Designing a minibinder for stringent starvation protein B

The target was stringent starvation protein B from Cytomitobacter.

Target sequence: MQDYKKKLQEYLRLMVKDILRDITRSGLHGEQHFYIAFSTQHPNVLIPPEFKEKYPTSMTIVLQNDFENLQVFHQGFSVDLSFSGIKNKVSIPFNALTYITDPSVNFSLEFSPDLEEIKTEDDCEIKDNLIYFPSKNPYSAS

Starting binder: SDYAWVRVGGNMFLARVDKKRNRLKIVNQFTGRAVSARMDPNLRILSILETRPSKSGKWFTVTAEVRDAKGRIRPLVLKVILLQ

Predicted starting complex, target first:
Amino acid sequence: MQDYKKKLQEYLRLMVKDILRDITRSGLHGEQHFYIAFSTQHPNVLIPPEFKEKYPTSMTIVLQNDFENLQVFHQGFSVDLSFSGIKNKVSIPFNALTYITDPSVNFSLEFSPDLEEIKTEDDCEIKDNLIYFPSKNPYSAS
Amino acid sequence: SDYAWVRVGGNMFLARVDKKRNRLKIVNQFTGRAVSARMDPNLRILSILETRPSKSGKWFTVTAEVRDAKGRIRPLVLKVILLQ
């Protein structure tokens, strides 16, 4: 079954992924800065537990001057942000996003978050305290 | 902790405890490839104490805190072998 709205959301999330990759390569330009909101109820969001209590449904982060170590992953991104002078690593799946905006150019995208847990592809059993991870880097040559 | 990051062989892995299903989940963050590894039924995984990459980049360890069948809490070193 085709679901055009779901497919559009997938492409828009890929656009966010590309925007964040550009930031990792070239930094922010001019007055560019991003407000990124996400659902804290998404099971794959990794934030300090006290922030889940403070922000029980949604949280917004700002990428401007005080972020470090932005990394773009297959299904999300991580970044180090200062909260009350303490640096915290946050990890946000693209499926948890609710909006992203760059006010400097009146750019914004809105999303309906997908709160389903990102499922693992391979199921295995630990034997002799060994875990076999099946492929090192299928796309590392690119 | 319920999760730990480890950088090894040019990749970033996230190891995460699933206490309800008694599993260790490992995700290569750059490729999205993932493994959900079931603990021995006689053990209960409680947390991750540390991760350690190998110098070769071909494996890493996860030291987990577990409860055994006698109720003892002890460390268990798990070796994650990165197949090529």

All structures and effects described here were predicted by a model, not measured, and real binding may differ.

Candidate 1. The binder substitution p.Leu82Asn was predicted to be neutral. In this loop, leucine had rested against target Phe133, whereas asparagine lay against target Tyr132 and hydrogen-bonded to the Phe133 backbone. Neighbouring binder Leu83 lost its own backbone bond to Phe133, so gains and losses may have cancelled. The starting design remained the running best.

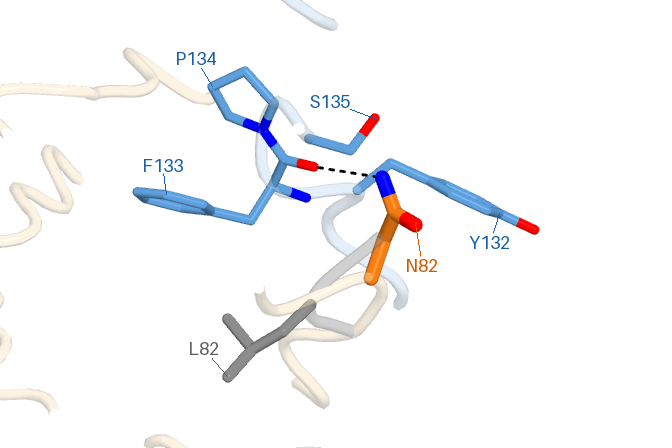
The p.Leu82Asn site, with the old side chain gray, the new one orange, and target Tyr132, Phe133, Pro134 and Ser135 blue. Here and below, any dashes link polar atoms that lie close in one sampled model; the discussion ignores those that don't recur across predictions.

Candidate 2. With p.Lys25Asn/p.Ser36Glu/p.Ile81Glu/p.Leu82Asn, computed binding went up. Binder position 25 traded a salt bridge with target Glu117 for a hydrogen bond to Thr120. Both new glutamates preserved their strands' backbone bonds to the target, while binder Asn82 hydrogen-bonded to target Tyr132, Phe133 and Ser135. This polar network may have helped, though no single substitution could be credited. All four entered the running best.

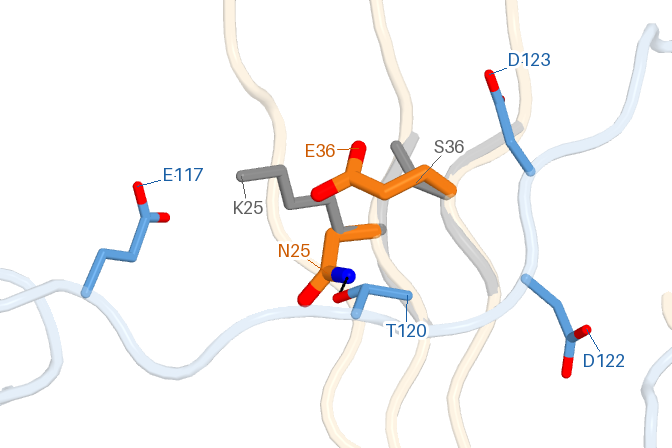
Substitutions p.Ser36Glu and p.Lys25Asn with target Glu117, Thr120, Asp122 and Asp123.

Candidate 3. The modelled interaction got weaker with p.Leu83Ser, which was dropped. The loop leucine had leaned on target Phe133; serine instead made backbone hydrogen bonds to Phe133 and Ser135. These apparently did not repay the loss of nonpolar contact here and elsewhere.

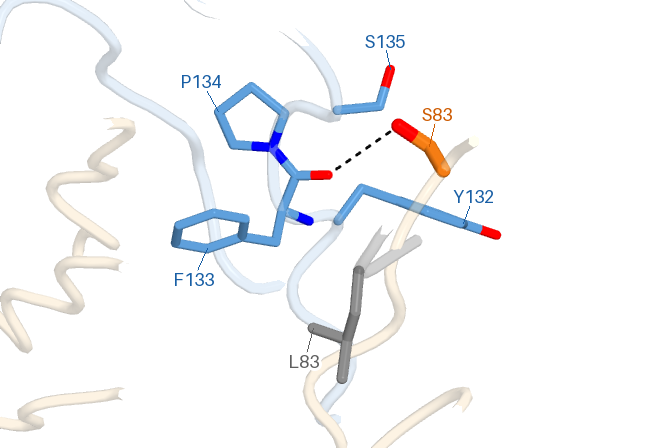
Substitution p.Leu83Ser near target Phe133 and Ser135, with the old binder overlaid on the new pose.

Candidate 4. The pair p.Gln29Arg/p.Arg33Gln was predicted to be strongly deleterious and was discarded. Binder Gln29 had touched target Phe73 and bonded to the His74 backbone, while binder Arg33 formed a salt bridge with target Asp122. Losing that charge pair was a plausible cost, but the model could not place the variant reliably.

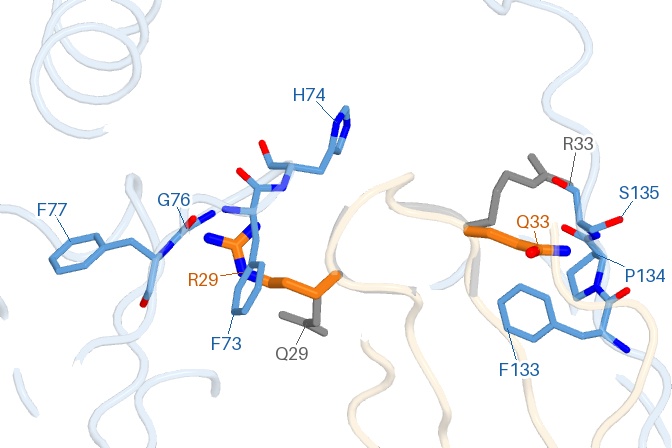
Substitutions p.Gln29Arg/p.Arg33Gln on the earlier pose, with target Phe73, His74, Phe133 and Pro134.

Candidate 5. By the model, p.Phe13Trp made the design more likely to bind, and it joined the running best. Both rings, on binder strand 2, met target Phe133. The larger indole may have covered that aromatic side chain more fully.

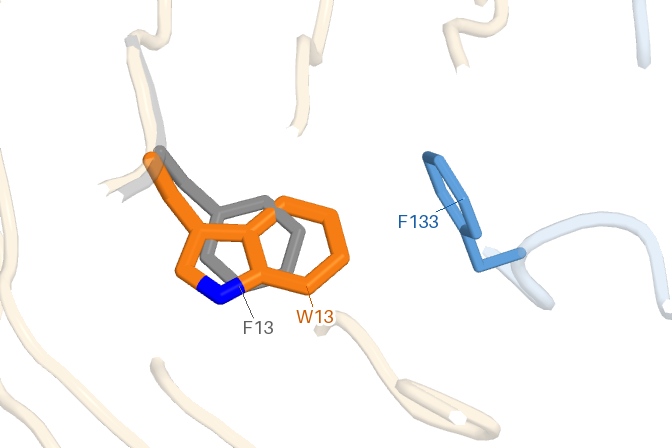
Substitution p.Phe13Trp beside target Phe133.

Candidate 6. Computed binding fell sharply with p.Gln29Leu/p.Glu36Asp, and neither was kept. Binder Leu29 retained glutamine's contacts with target Phe73 and His74. On strand 4, the shorter Asp36 kept its backbone bonds but no longer reached target Asp123, and binder Trp5 lost contact with target Phe73. These modest changes did not clearly explain so large a drop.

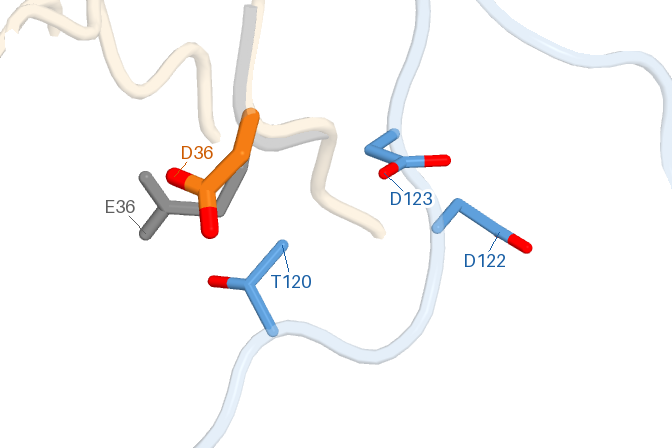
Substitution p.Glu36Asp with target Thr120, Asp122 and Asp123.

Candidate 7. With p.Arg38Asn, the modelled interaction got much weaker, leaving the running best unchanged. The strand 4 arginine had made a salt bridge with target Asp123 and backbone bonds with Cys124 and Ile126. Removing a positive charge beside this acidic stretch may have hurt in this sequence, but no dependable bound structure emerged.

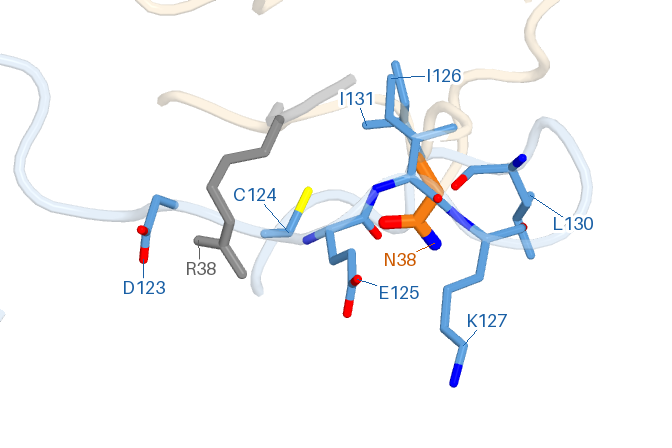
Substitution p.Arg38Asn on the earlier pose, near target Asp123, Cys124, Glu125 and Ile126.

Candidate 8. The combination p.Trp5Phe/p.Arg7Asp/p.Val17Pro/p.Asn25Lys was far less likely to bind, by the model, and was set aside. Binder Trp5 had spanned target Phe73, Lys89 and Ser91, and binder Asn25 had bonded to target Thr120; the new contacts were uncertain. A smaller ring could have covered less surface, or proline could have disrupted strand 2, although Val17 had no steady target contact.

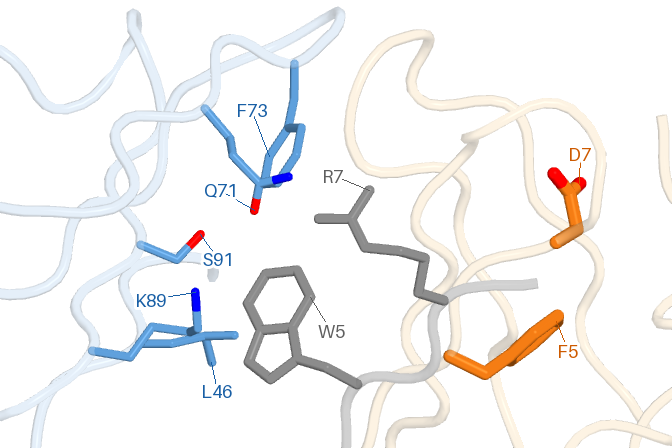
Substitutions p.Trp5Phe and p.Arg7Asp on the earlier pose, with target Gln71, Phe73, Lys89 and Ser91.

Candidate 9. The pair p.Val27Ser/p.Arg38Asn was predicted to be beneficial and became the running best. Binder Asn38 lost the salt bridge but kept the backbone pairing and added hydrogen bonds to target Cys124 and Glu125. Only Ser27, on binder strand 3, distinguished this design from candidate 7, so the effect of Asn38 depended on context. Neither valine nor serine there steadily touched the target, leaving the reversal unexplained.

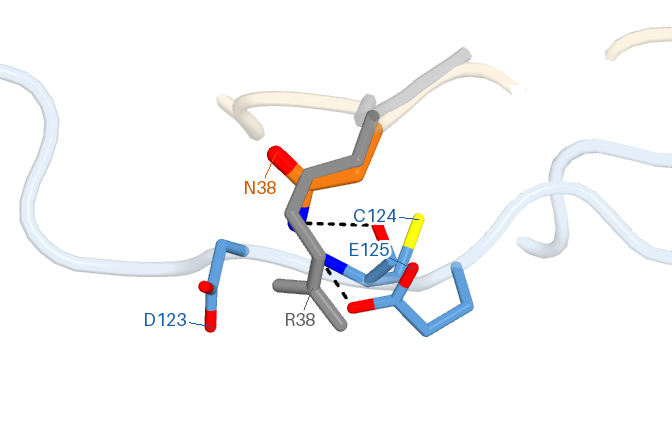
Substitution p.Arg38Asn with target Asp123, Cys124 and Glu125.

Candidate 10. Computed binding went down steeply with p.Val35Leu, so valine stayed. Both side chains, on strand 4, sat between the target's Asp122 to Cys124 stretch and its Phe133 and Pro134. With the partners unchanged, shape was a possible cause: leucine is bulkier and less inclined to form strands.

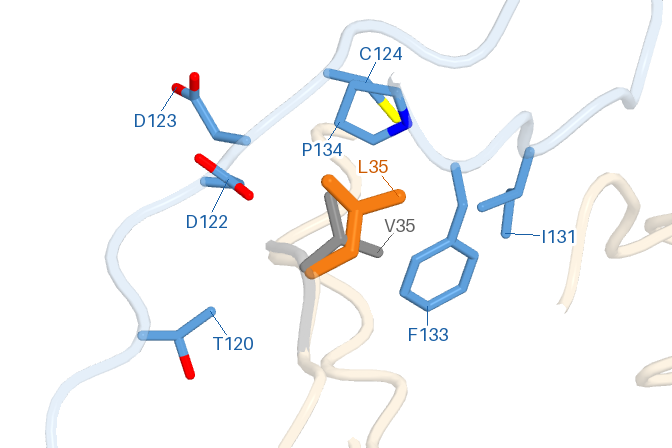
Substitution p.Val35Leu among target Asp122, Asp123, Cys124, Phe133 and Pro134.

Candidate 11. The reversion p.Trp13Phe weakened the modelled interaction, and tryptophan was retained. Phenylalanine still met target Phe133, but binder Asn82 no longer rested against that residue. Together with candidate 5, this suggested a preference for the larger ring.

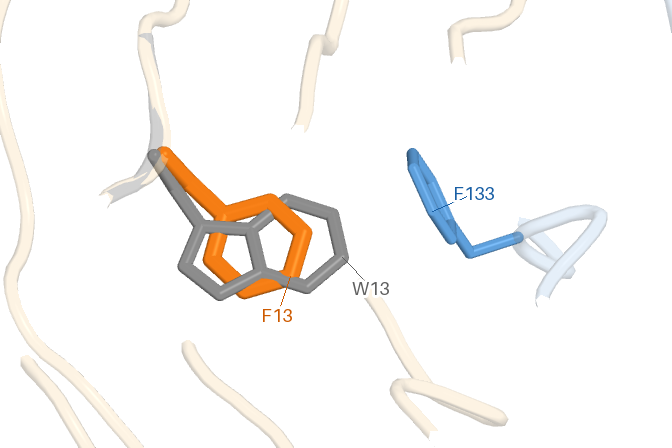
Substitution p.Trp13Phe beside target Phe133.

Candidate 12. By the model, p.Arg16Lys/p.Gln29Glu made binding much less likely, and both were dropped. Arg16, on binder strand 2, had formed a salt bridge with target Glu117. Lysine kept the charge with less reach, while Glu29 put a charge in the binder loop facing target Phe73. Either could have hurt; the predicted complex was too uncertain to say.

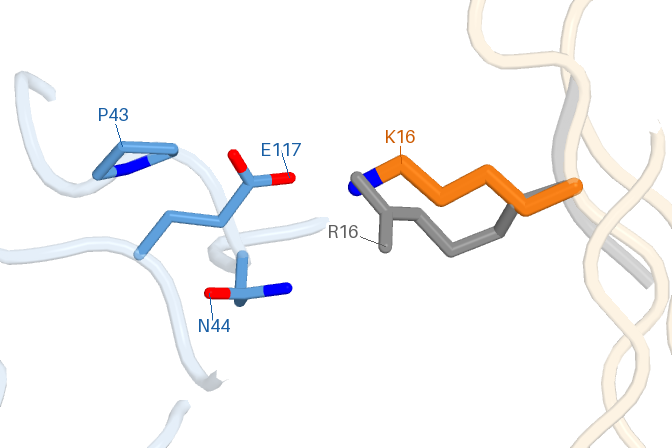
Substitution p.Arg16Lys on the earlier pose, with target Pro43, Asn44 and Glu117.

Candidate 13. With p.Phe30His/p.Arg33Gln, computed binding went far down, and the running best stood. Binder Phe30 had lain against target Phe73, and binder Arg33 had hydrogen-bonded to the backbone of target Pro134 and Ser135. A more polar ring and a shorter, uncharged side chain may have served these sites poorly, though their contacts could not be established.

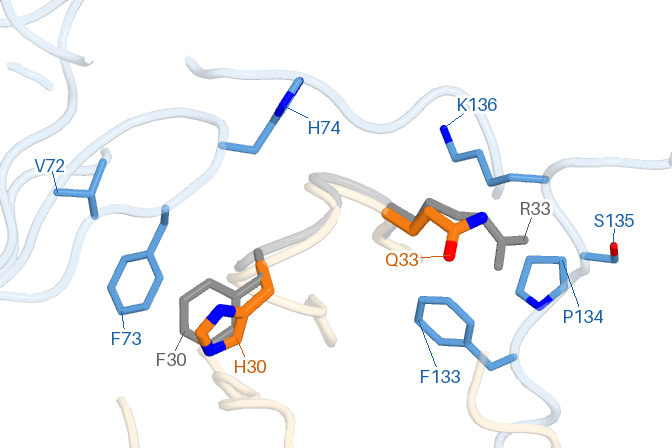
Substitutions p.Phe30His/p.Arg33Gln with target Phe73, Phe133, Pro134 and Ser135.

Candidate 14. The pair p.Gln29Lys/p.Val35Ile was predicted to be highly deleterious and was not kept. The model found no convincing bound arrangement. Isoleucine, like leucine, may have crowded valine's place between target Cys124 and Phe133, but the lysine in the loop facing target Phe73 could equally have been responsible.

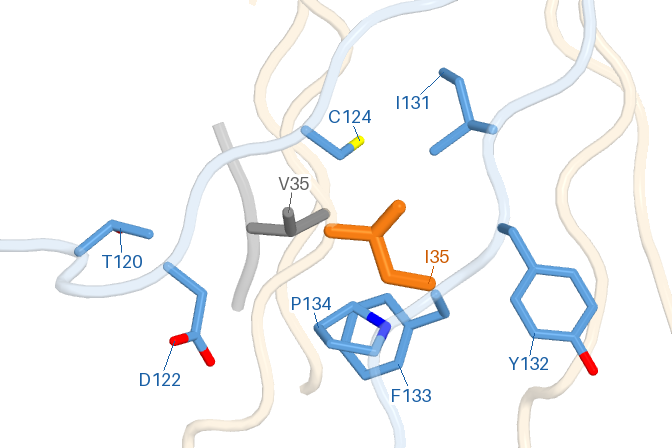
Substitution p.Val35Ile on the earlier pose, near target Asp122, Cys124, Phe133 and Pro134.

Candidate 15. The modelled interaction got stronger with p.Arg7Glu, which was carried forward. The strand 1 arginine had hydrogen-bonded to target Gln71, whereas glutamate had no lasting target contact. Elsewhere, binder Gln84 gained contact with target Phe133 and binder Lys79 lost contact with target Leu130. These shifts offered no clear explanation.

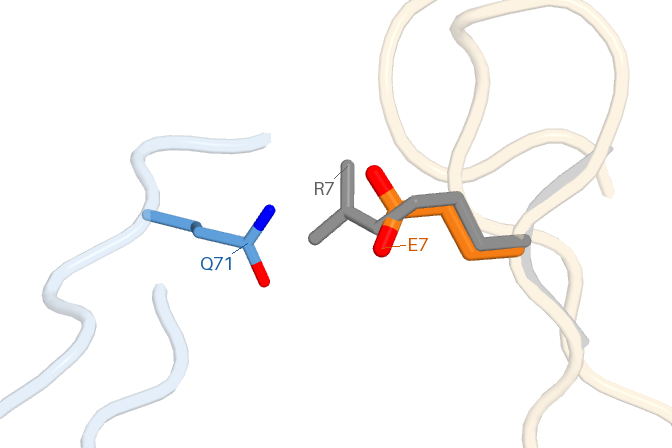
Substitution p.Arg7Glu with target Gln71.

Candidate 16. Computed binding dropped greatly with p.Tyr3Glu, so tyrosine stayed. Its ring, on strand 1, had rested on target Leu46. The variant could not be positioned with confidence, but a charged carboxylate was probably a poor partner for that hydrophobic side chain.

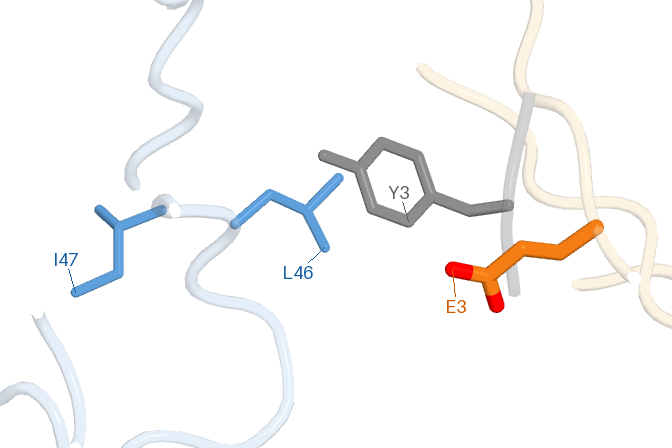
Substitution p.Tyr3Glu on the earlier pose, with target Leu46 and Ile47.

Candidate 17. With p.Trp13Arg/p.Gln29Met, the design was far less likely to bind, by the model, and was discarded. No trustworthy complex emerged. Arginine removed the aromatic partner of target Phe133, a plausible cost, but methionine simultaneously altered the loop beside target Phe73 and His74.

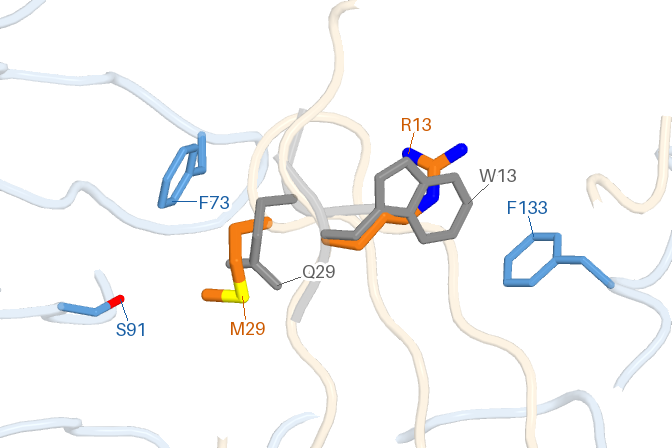
Substitutions p.Trp13Arg/p.Gln29Met on the earlier pose, with target Phe73, Ser91 and Phe133.

Candidate 18. The substitution p.Glu81Phe left computed binding about level and was not adopted. On strand 7, phenylalanine kept glutamate's backbone bonds to target Ile131 and Phe133 and extended its contacts from Leu130 to Ile131 and Tyr132. Backbone pairing seemed to matter more here than the side chain.

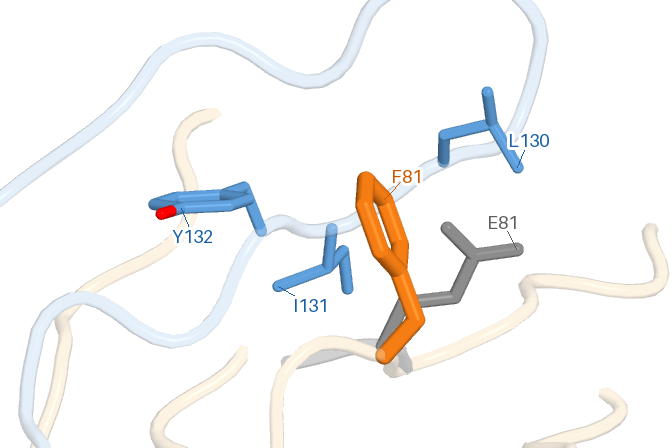
Substitution p.Glu81Phe with target Leu130, Ile131 and Tyr132.

Candidate 19. The modelled interaction became much weaker with p.Arg21Ile/p.Ala37Pro, and neither was kept. Binder Arg21, in a loop, had no regular target contact, while Ala37 nestled against target Ile126 and Ile131. Proline lacks a backbone amide hydrogen and may have distorted strand 4, though it was not tested alone and the variant's placement was uncertain.

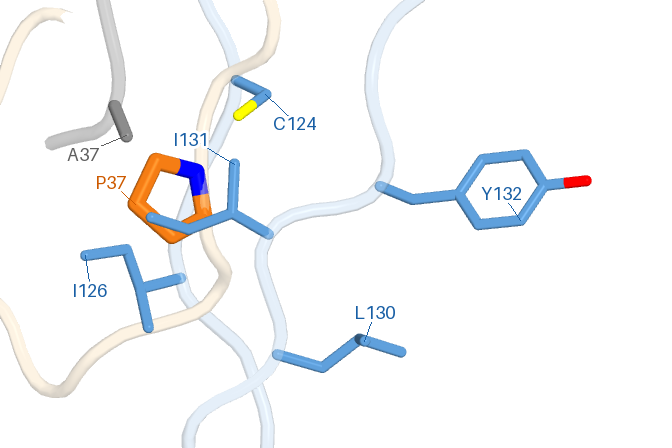
Substitution p.Ala37Pro on the earlier pose, near target Cys124, Ile126 and Ile131.

The best design overall was candidate 15, carrying p.Arg7Glu/p.Phe13Trp/p.Lys25Asn/p.Val27Ser/p.Ser36Glu/p.Arg38Asn/p.Ile81Glu/p.Leu82Asn. Its computed binding was far above the starting design's, and its interface was predicted with confidence.

Final binder: SDYAWVEVGGNMWLARVDKKRNRLNISNQFTGRAVEANMDPNLRILSILETRPSKSGKWFTVTAEVRDAKGRIRPLVLKVENLQ

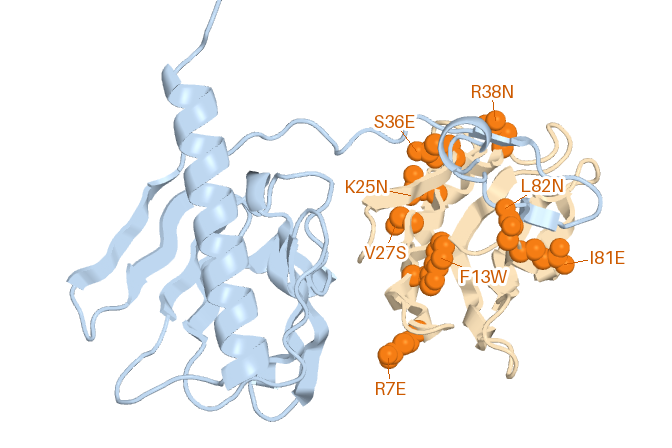
The final complex, with the target pale blue, the binder pale orange, and side chains that differ from the start as orange spheres.

For this target, the predictions favored a binder that paired backbone to backbone along two stretches: binder positions 36 and 38 with target Asp122 to Ile126, and binder positions 79 and 81 with target Asn129 to Phe133. Compact nonpolar side chains, binder Val35 and Ala37, fitted between them. Around target Phe133, the favored binder had tryptophan at 13, leucine at 83 and arginine at 33, the last also pairing with target Asp122. Asparagines at 25, 38 and 82 supplied hydrogen bonds, but were adopted only in combinations.

A second patch, target Leu46 and Phe73, was covered by aromatic and hydrophobic residues: binder Tyr3, Trp5, Met12, Leu14 and Phe30. Keeping binder Gln29 looked prudent, since every candidate replacing it fared far worse in the model, though always alongside another substitution. The predictions argued against extra bulk at binder position 35, glutamate at 3, serine at 83 and, less certainly, proline within the strands.